Interviewer: The starting design is an antibody Fv against an antibiotic biosynthesis monooxygenase from Nitrosocosmicus.

Target: MSTPNNQVRVIVLINAKEGKKQELLDLFMPLINPPRKREGNISYTFNSSIEDPNELLFDEVWESKEAYDKHYNSQESVELRAKVQNLVSKPIEFKLFREITAS

Starting design: VH: QVQLQESGAEVMKPGASVKISCKATGYTESYGYYEWMKQRPGGGLEYIGEIVPYNGYIYYNEKFKGKATFTADTSSNTAYMQLSSLTSEDSAVYYCARKDYDNTYWGQGTTLTVSS VL: DIELTQSPATLSVTPGDSVSLSCRASQSVSWLLHWYQQKSHEPPRLLIKYTSTRQSGIPSRFSGSGSGTDFTLSINSVETEDFGMYFCGQSYNDLKTFGGGTKLEIK

Modelled complex:
Amino acid sequence: MSTPNNQVRVIVLINAKEGKKQELLDLFMPLINPPRKREGNISYTFNSSIEDPNELLFDEVWESKEAYDKHYNSQESVELRAKVQNLVSKPIEFKLFREITAS
Amino acid sequence: QVQLQESGAEVMKPGASVKISCKATGYTESYGYYEWMKQRPGGGLEYIGEIVPYNGYIYYNEKFKGKATFTADTSSNTAYMQLSSLTSEDSAVYYCARKDYDNTYWGQGTTLTVSS
Amino acid sequence: DIELTQSPATLSVTPGDSVSLSCRASQSVSWLLHWYQQKSHEPPRLLIKYTSTRQSGIPSRFSGSGSGTDFTLSINSVETEDFGMYFCGQSYNDLKTFGGGTKLEIK
């Protein structure tokens, strides 16, 4: 297990086009578990917004940016992004963070 | 070149147990995961389940719960499947497959014959 | 269980013919349908992943198409090394399932 300093949290924000949320869910749901089996994945969750019914979020933690980059560039991820691009109202955001820990 | 090497063919009596190994050799990542399949003579493939050694996740097809047990040894890159309480219905070829990121590697198969 | 039904059960062809193999799912598997080739006494070999993505080393005469419940493997100009069994398989859920196979044999 890597140290917390090397870990990255990835927030992926997805905004469904009006009427397309179910199509997005159908594409994403079968692909929630496979990343959890990849080397370096610490957690991987898929969430719906309480405030905006068309907003979805992946909350991911990886042992390193390198581990995340392998996931991001995998055939599965590349093909999924191509399939969803016409179902979202704006480009999907991928934001990488490091934890700021309390002393 | 990654290769999966399964243990050799087995002839067993009803009621016995057998443990099939699947060893990954060659260049491999430390944390690949393994799937197991059954193929009866003249038949298609049947998924038994999977084991992810580095996080401990195991999935069994409900039909094989109580029949199959998966273990793995990450230090030796070897996965194991034990089949218990053997019957003639268990006679088949058993394949392991190892999944790395974009690649899937298959073992050569283990032929199990259960006869009285 | 998601059932995959392959048709036809057997295709008898002459080298040089073009063929299509069908795989139909009992419910949608989205794009998570894969094609395998298996020759006598050998393990299966993955040909096509994710409906249409040809794997490394697989000749371009193999192609896949479809979505949802209906999928096709096409082989343009069959070569002698192509004879054998072909299976479709789905990874839409944790319980992966396979079709019964199509045997491609020489006429």

How does it sit?

Designer: The structures, and every verdict on binding, are computed rather than measured. Numbering runs sequentially along each chain. The heavy chain covers target Arg36 to Glu39 and reaches Lys70 and Gln75. The light chain lies against target Leu27, Pro30, Leu31 and the helical stretch from Gln75 to Lys83. This design is our first baseline.

Interviewer: Tell me whether heavy-chain Y101R makes binding better or worse.

Designer: Worse, by prediction. In CDR-H3, Tyr101 rests against target Arg38 and Lys70. Arginine gains a salt bridge to target Glu39 but brings positive charge close to Lys70. That repulsion and the missing ring may outweigh the gain.

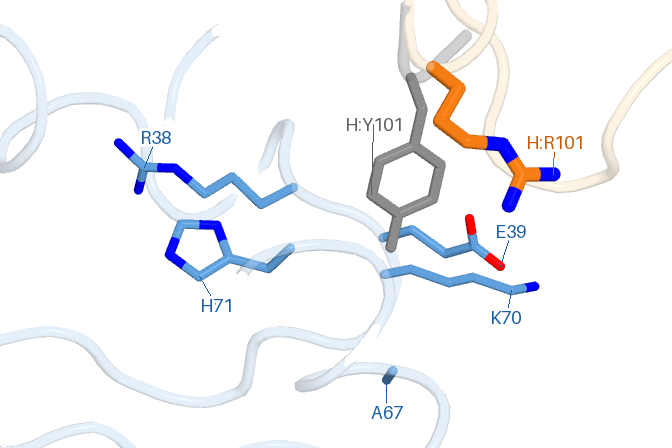
Heavy-chain Y101R is shown with the old side chain gray, the new one orange, and target residues including Arg38, Glu39 and Lys70 blue. The close-ups each come from a single predicted structure, whose polar contacts are dashed; the text counts only contacts that most of the models share.

Interviewer: Does light-chain Y92R leave binding unchanged?

Designer: No, predicted binding goes down. Both side chains at this CDR-L3 position touch target Pro30, but an aromatic ring probably suits proline better. Heavy-chain Tyr54 also loses contact with target Arg38.

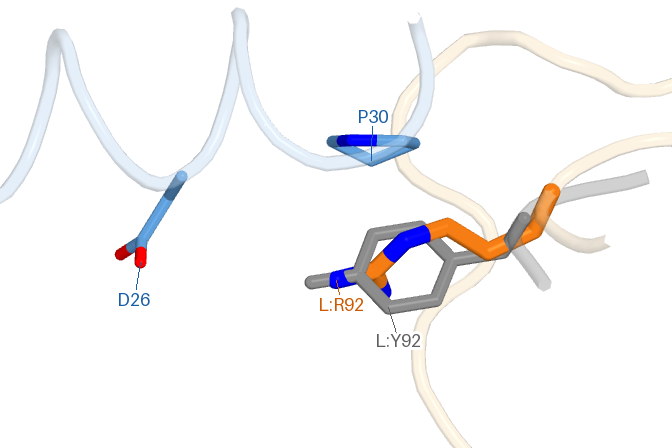
Light-chain Y92R is shown with target Asp26 and Pro30.

Interviewer: Following heavy-chain Y54L, how does the design compare with the baseline?

Designer: It is expected to bind worse. Tyr54, in CDR-H2, hydrogen-bonds to the backbone of target Lys37 and lies against Arg38 and Glu39. Leucine, shorter and without a hydroxyl, keeps no lasting contact, which likely explains the drop.

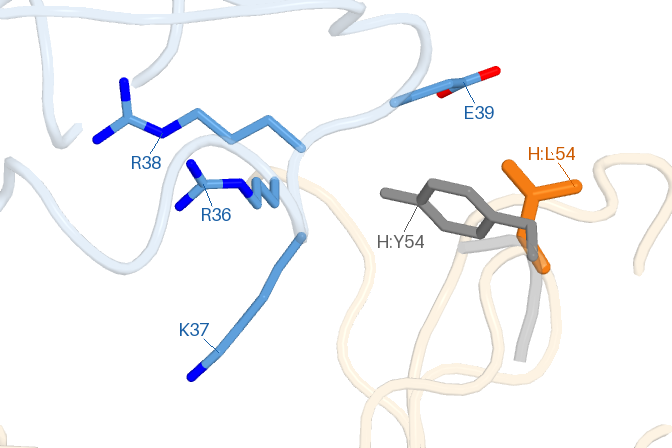
Heavy-chain Y54L is shown with target Arg36 through Glu39.

Interviewer: Is binding better or worse with heavy-chain N55K?

Designer: Better, in the prediction, so this becomes the baseline. Asn55, in CDR-H2, hydrogen-bonds to the backbone of target Arg36. Lysine keeps that bond and reaches the backbone of target Asn41 too, plausibly securing this loop. Heavy-chain Tyr31 also gains a backbone hydrogen bond to target Glu39.

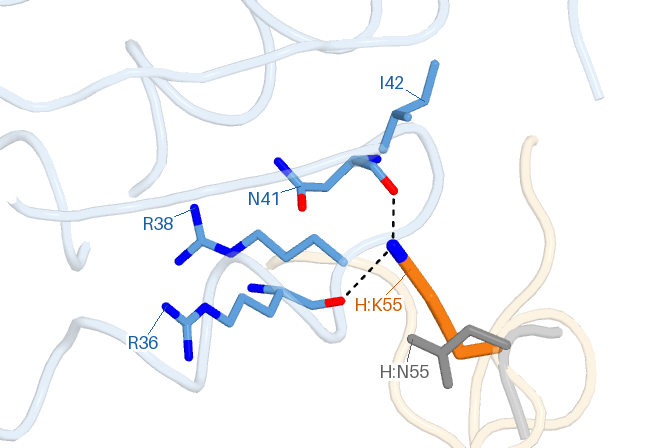
Heavy-chain N55K is shown with target Arg36, Arg38, Asn41 and Ile42.

Interviewer: Does binding stay the same with heavy-chain Y101P?

Designer: No, modelled binding falls sharply. Tyrosine's packing against target Arg38 and Lys70 shrinks to a graze of Arg38. Hydrogen bonds from heavy-chain Tyr31 to target Glu39 and heavy-chain Lys55 to target Arg36 also disappear. Proline may distort the loop besides removing the aromatic ring.

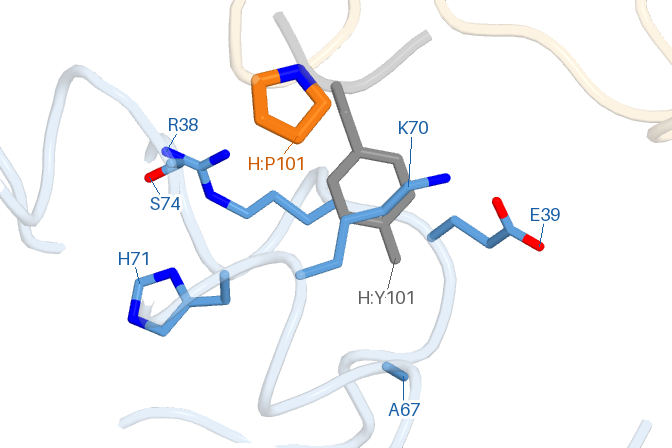
Heavy-chain Y101P is shown with target Arg38, Glu39 and Lys70.

Interviewer: How does heavy-chain K55R compare with the baseline?

Designer: It is predicted to bind worse. Arginine keeps the charge and the backbone bonds to target Arg36 and Asn41, so the contacts don't explain the loss.

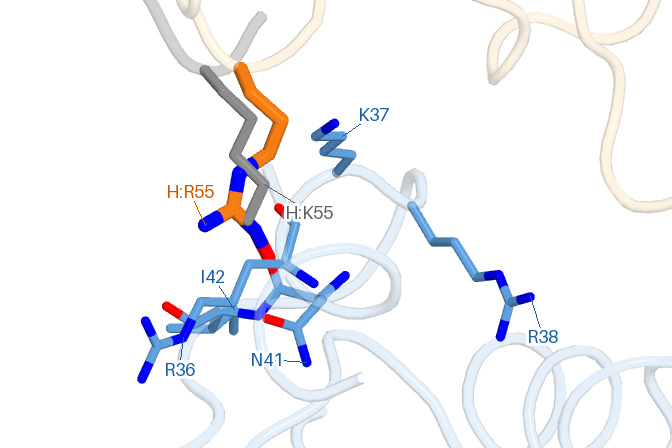
Heavy-chain K55R is shown with target Arg36 and Asn41.

Interviewer: Tell me whether heavy-chain K55Y helps or hurts.

Designer: It hurts predicted binding. Tyrosine leans on target Lys37 and bonds to the backbone of Arg38 and Asn41, giving up Arg36. Since arginine keeps the Arg36 bond and also falls short, lysine's small, flexible tip may simply fit better.

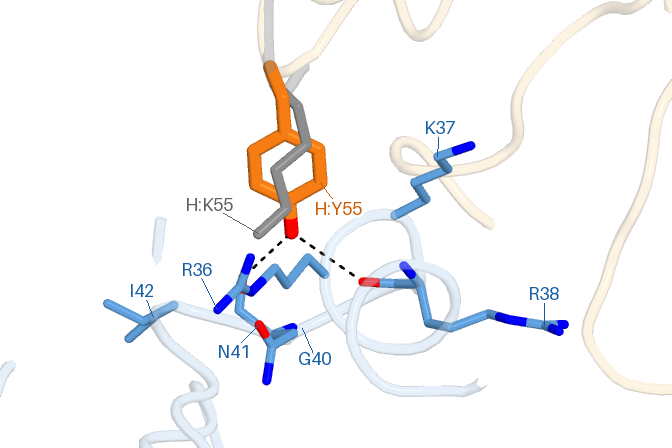
Heavy-chain K55Y is shown with target Arg36, Lys37, Arg38 and Asn41.

Interviewer: Does heavy-chain D102H leave binding unchanged?

Designer: No, computed binding drops. Asp102, in CDR-H3, sits against target Ser74 and Gln75 and hydrogen-bonds to the Gln75 backbone. Histidine only brushes target Asn73 and Gln75, suggesting that a small acidic side chain suits this spot better.

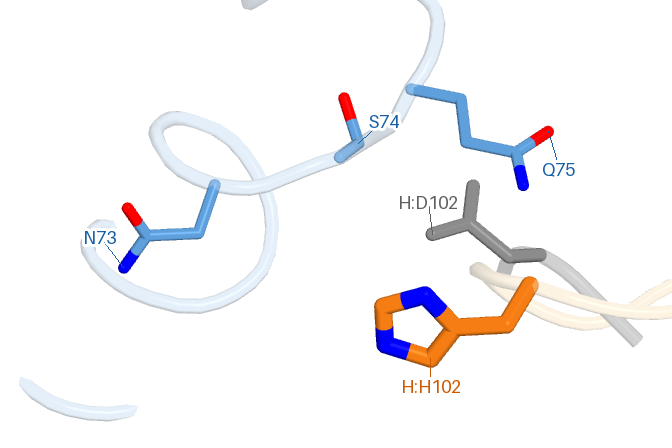
Heavy-chain D102H is shown with target Asn73, Ser74 and Gln75.

Interviewer: After light-chain K49I, how does binding compare?

Designer: It is predicted to be comparable. This framework lysine makes only glancing contact with target Gln75, and isoleucine makes none that lasts, so there seems little to lose. The baseline keeps lysine.

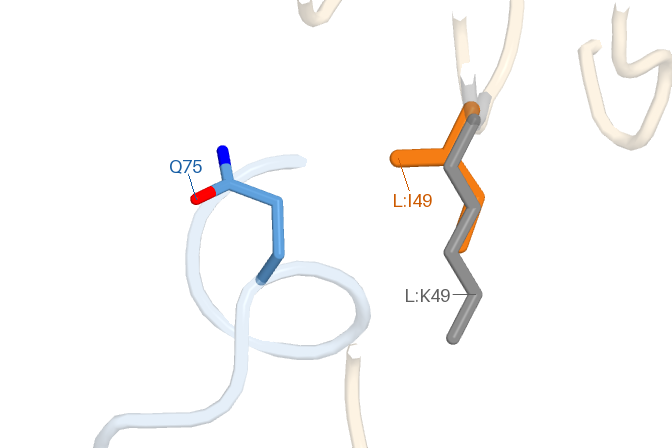
Light-chain K49I is shown with target Gln75.

Interviewer: Does light-chain Y50D leave binding better or worse?

Designer: Far worse, by prediction. Tyr50, in CDR-L2, lies against target Gln75 and Glu76 and hydrogen-bonds to Glu76. Aspartate loses those contacts and puts negative charge near target Glu79, which probably repels it. Light-chain Trp31 also loses its packing against that glutamate.

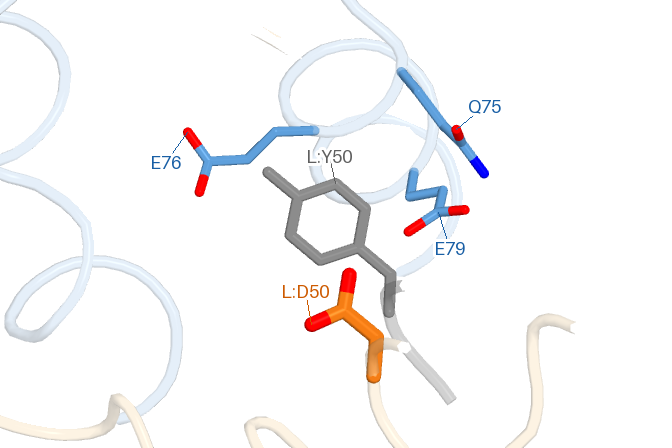
Light-chain Y50D is shown with target Gln75, Glu76 and Glu79.

Interviewer: Is binding unchanged by light-chain Y50L?

Designer: No, predicted binding goes up, and the mutation joins the baseline. Leucine gives up the hydrogen bond but nestles against target Gln75, Glu76 and Glu79, while light-chain Trp31 gains a hydrogen bond to Glu79. Even charged side chains have nonpolar stems, which leucine may fit well.

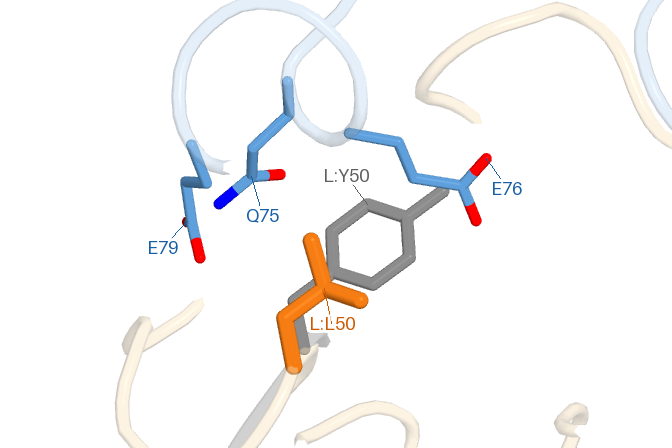
Light-chain Y50L is shown with target Gln75, Glu76 and Glu79.

Interviewer: Following heavy-chain N103I, how does the design compare?

Designer: It is expected to bind better, and this step is carried forward. Neither residue at this CDR-H3 position steadily touches the target. Heavy-chain Tyr101 gains contact with target Glu39, while heavy-chain Tyr33 loses target Lys37 and heavy-chain Asp102 loses target Gln75. The loop may settle differently, but the contacts don't establish why that helps.

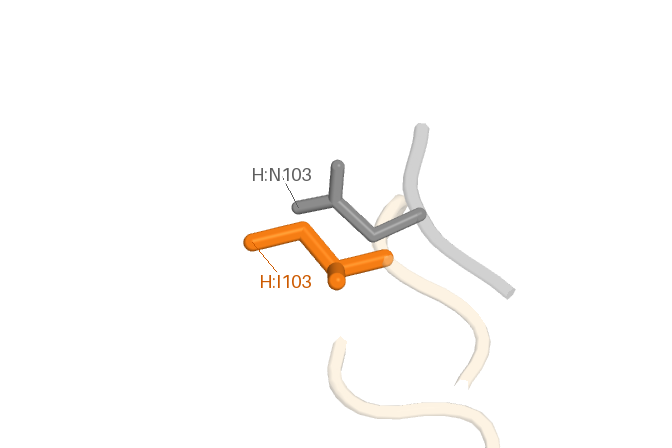
Heavy-chain N103I is shown with no target residue near enough to draw.

Interviewer: Tell me whether light-chain L50F improves or weakens binding.

Designer: It weakens modelled binding. Phenylalanine keeps target Gln75 and Glu76 but misses Glu79, and heavy-chain Asp102 loses the salt bridge it makes to target Arg38 in this baseline. Leucine's branched shape may suit this helix better than either aromatic ring.

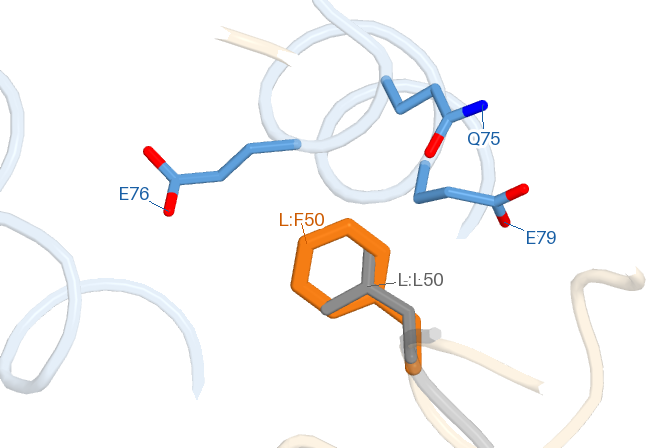
Light-chain L50F is shown with target Gln75, Glu76 and Glu79.

Interviewer: Does heavy-chain D102Y leave binding as it is?

Designer: No, predicted binding falls steeply. Aspartate pairs with target Arg38, despite sitting near the like-charged Glu76. Tyrosine rests on target Asn73 and Ser74 instead. As with histidine, added bulk and lost negative charge are plausible causes.

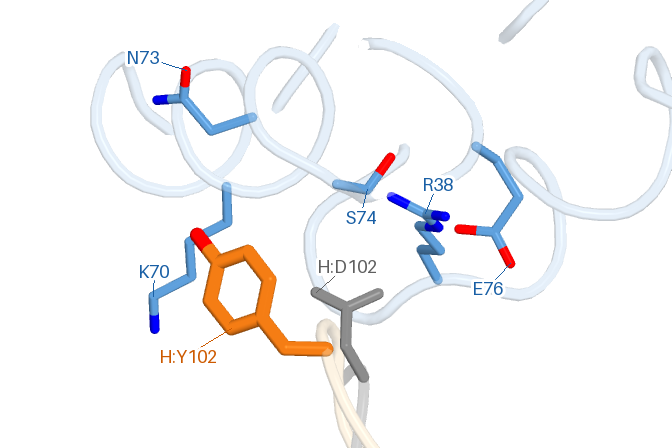
Heavy-chain D102Y is shown with target Arg38, Asn73, Ser74 and Glu76.

Interviewer: How does heavy-chain Y57M compare with the baseline?

Designer: Computed binding is similar, so the baseline stands. Tyr57, in CDR-H2, lies against target Lys37, whereas methionine only skims Arg36 and Lys37. Changes elsewhere may cancel: light-chain Asp94 gains a hydrogen bond to target Asn33 and heavy-chain Val52 meets target Lys37, while heavy-chain Tyr54 and Lys55 lose some bonding to the target backbone.

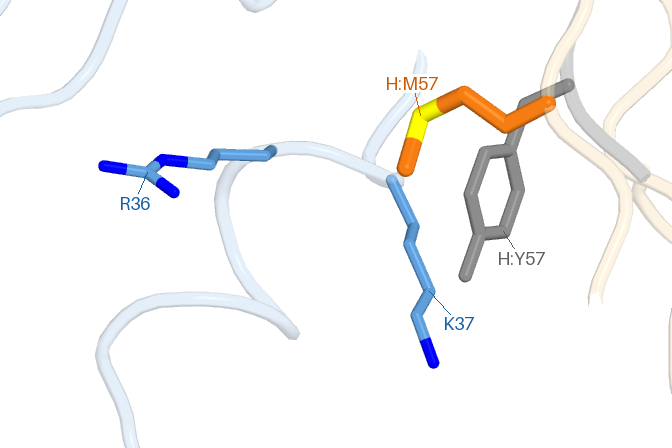
Heavy-chain Y57M is shown with target Arg36 and Lys37.

Interviewer: Is binding better or worse with heavy-chain Y57F?

Designer: Neither; predicted binding looks about equal. Phenylalanine meets target Lys37 as tyrosine does, so the hydroxyl seems dispensable. Tyrosine stays.

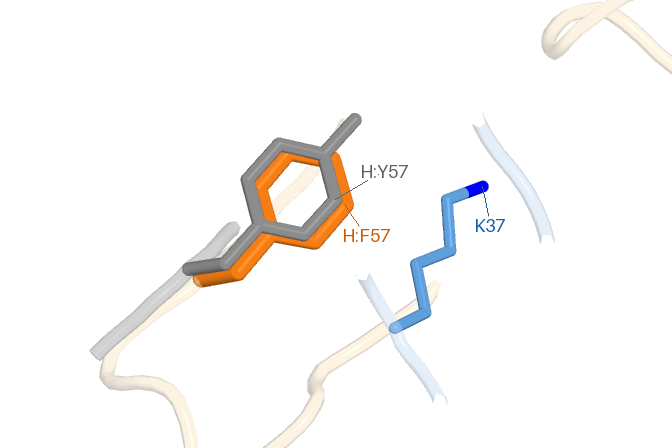
Heavy-chain Y57F is shown with target Lys37.

Interviewer: Which design comes out best overall?

Designer: The one carrying heavy-chain N55K + heavy-chain N103I + light-chain Y50L. It is predicted to bind far better than the start, with a confidently modelled interface.

Final design: VH: QVQLQESGAEVMKPGASVKISCKATGYTESYGYYEWMKQRPGGGLEYIGEIVPYKGYIYYNEKFKGKATFTADTSSNTAYMQLSSLTSEDSAVYYCARKDYDITYWGQGTTLTVSS VL: DIELTQSPATLSVTPGDSVSLSCRASQSVSWLLHWYQQKSHEPPRLLIKLTSTRQSGIPSRFSGSGSGTDFTLSINSVETEDFGMYFCGQSYNDLKTFGGGTKLEIK

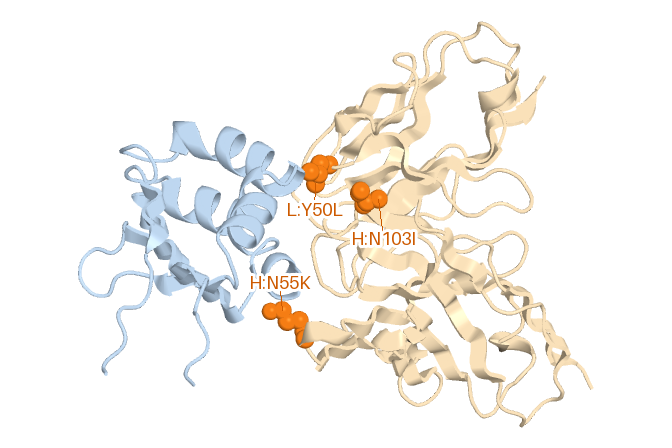
The final complex is shown with the target pale blue, the binder pale orange and the mutated side chains as orange spheres.

Interviewer: What does this target want from a binder?

Designer: Around target Arg36 to Asn41, the predictions favor backbone hydrogen bonds from heavy-chain Tyr54 and Lys55, with heavy-chain Tyr101 lying against target Glu39 and Lys70. They favor a small acid at heavy-chain 102, facing target Arg38. Heavy-chain Glu50 and light-chain Asp94 pair with target Lys37, though no step tests them.

On the light-chain side, they favor leucine at 50 against the acidic helix and tyrosine at 92 against target Pro30. Light-chain Trp31, also untested, spans target Leu27, Leu31, Glu79, Leu80 and Lys83. Isoleucine is preferred to asparagine at heavy-chain 103 despite having no steady contact, while heavy-chain 57 and light-chain 49 tolerate the mutations tried.

The predictions disfavor an acid beside target Glu79, arginine or proline at heavy-chain 101, bulky rings at heavy-chain 102, and even the conservative swap of lysine for arginine at heavy-chain 55, where lysine should stay.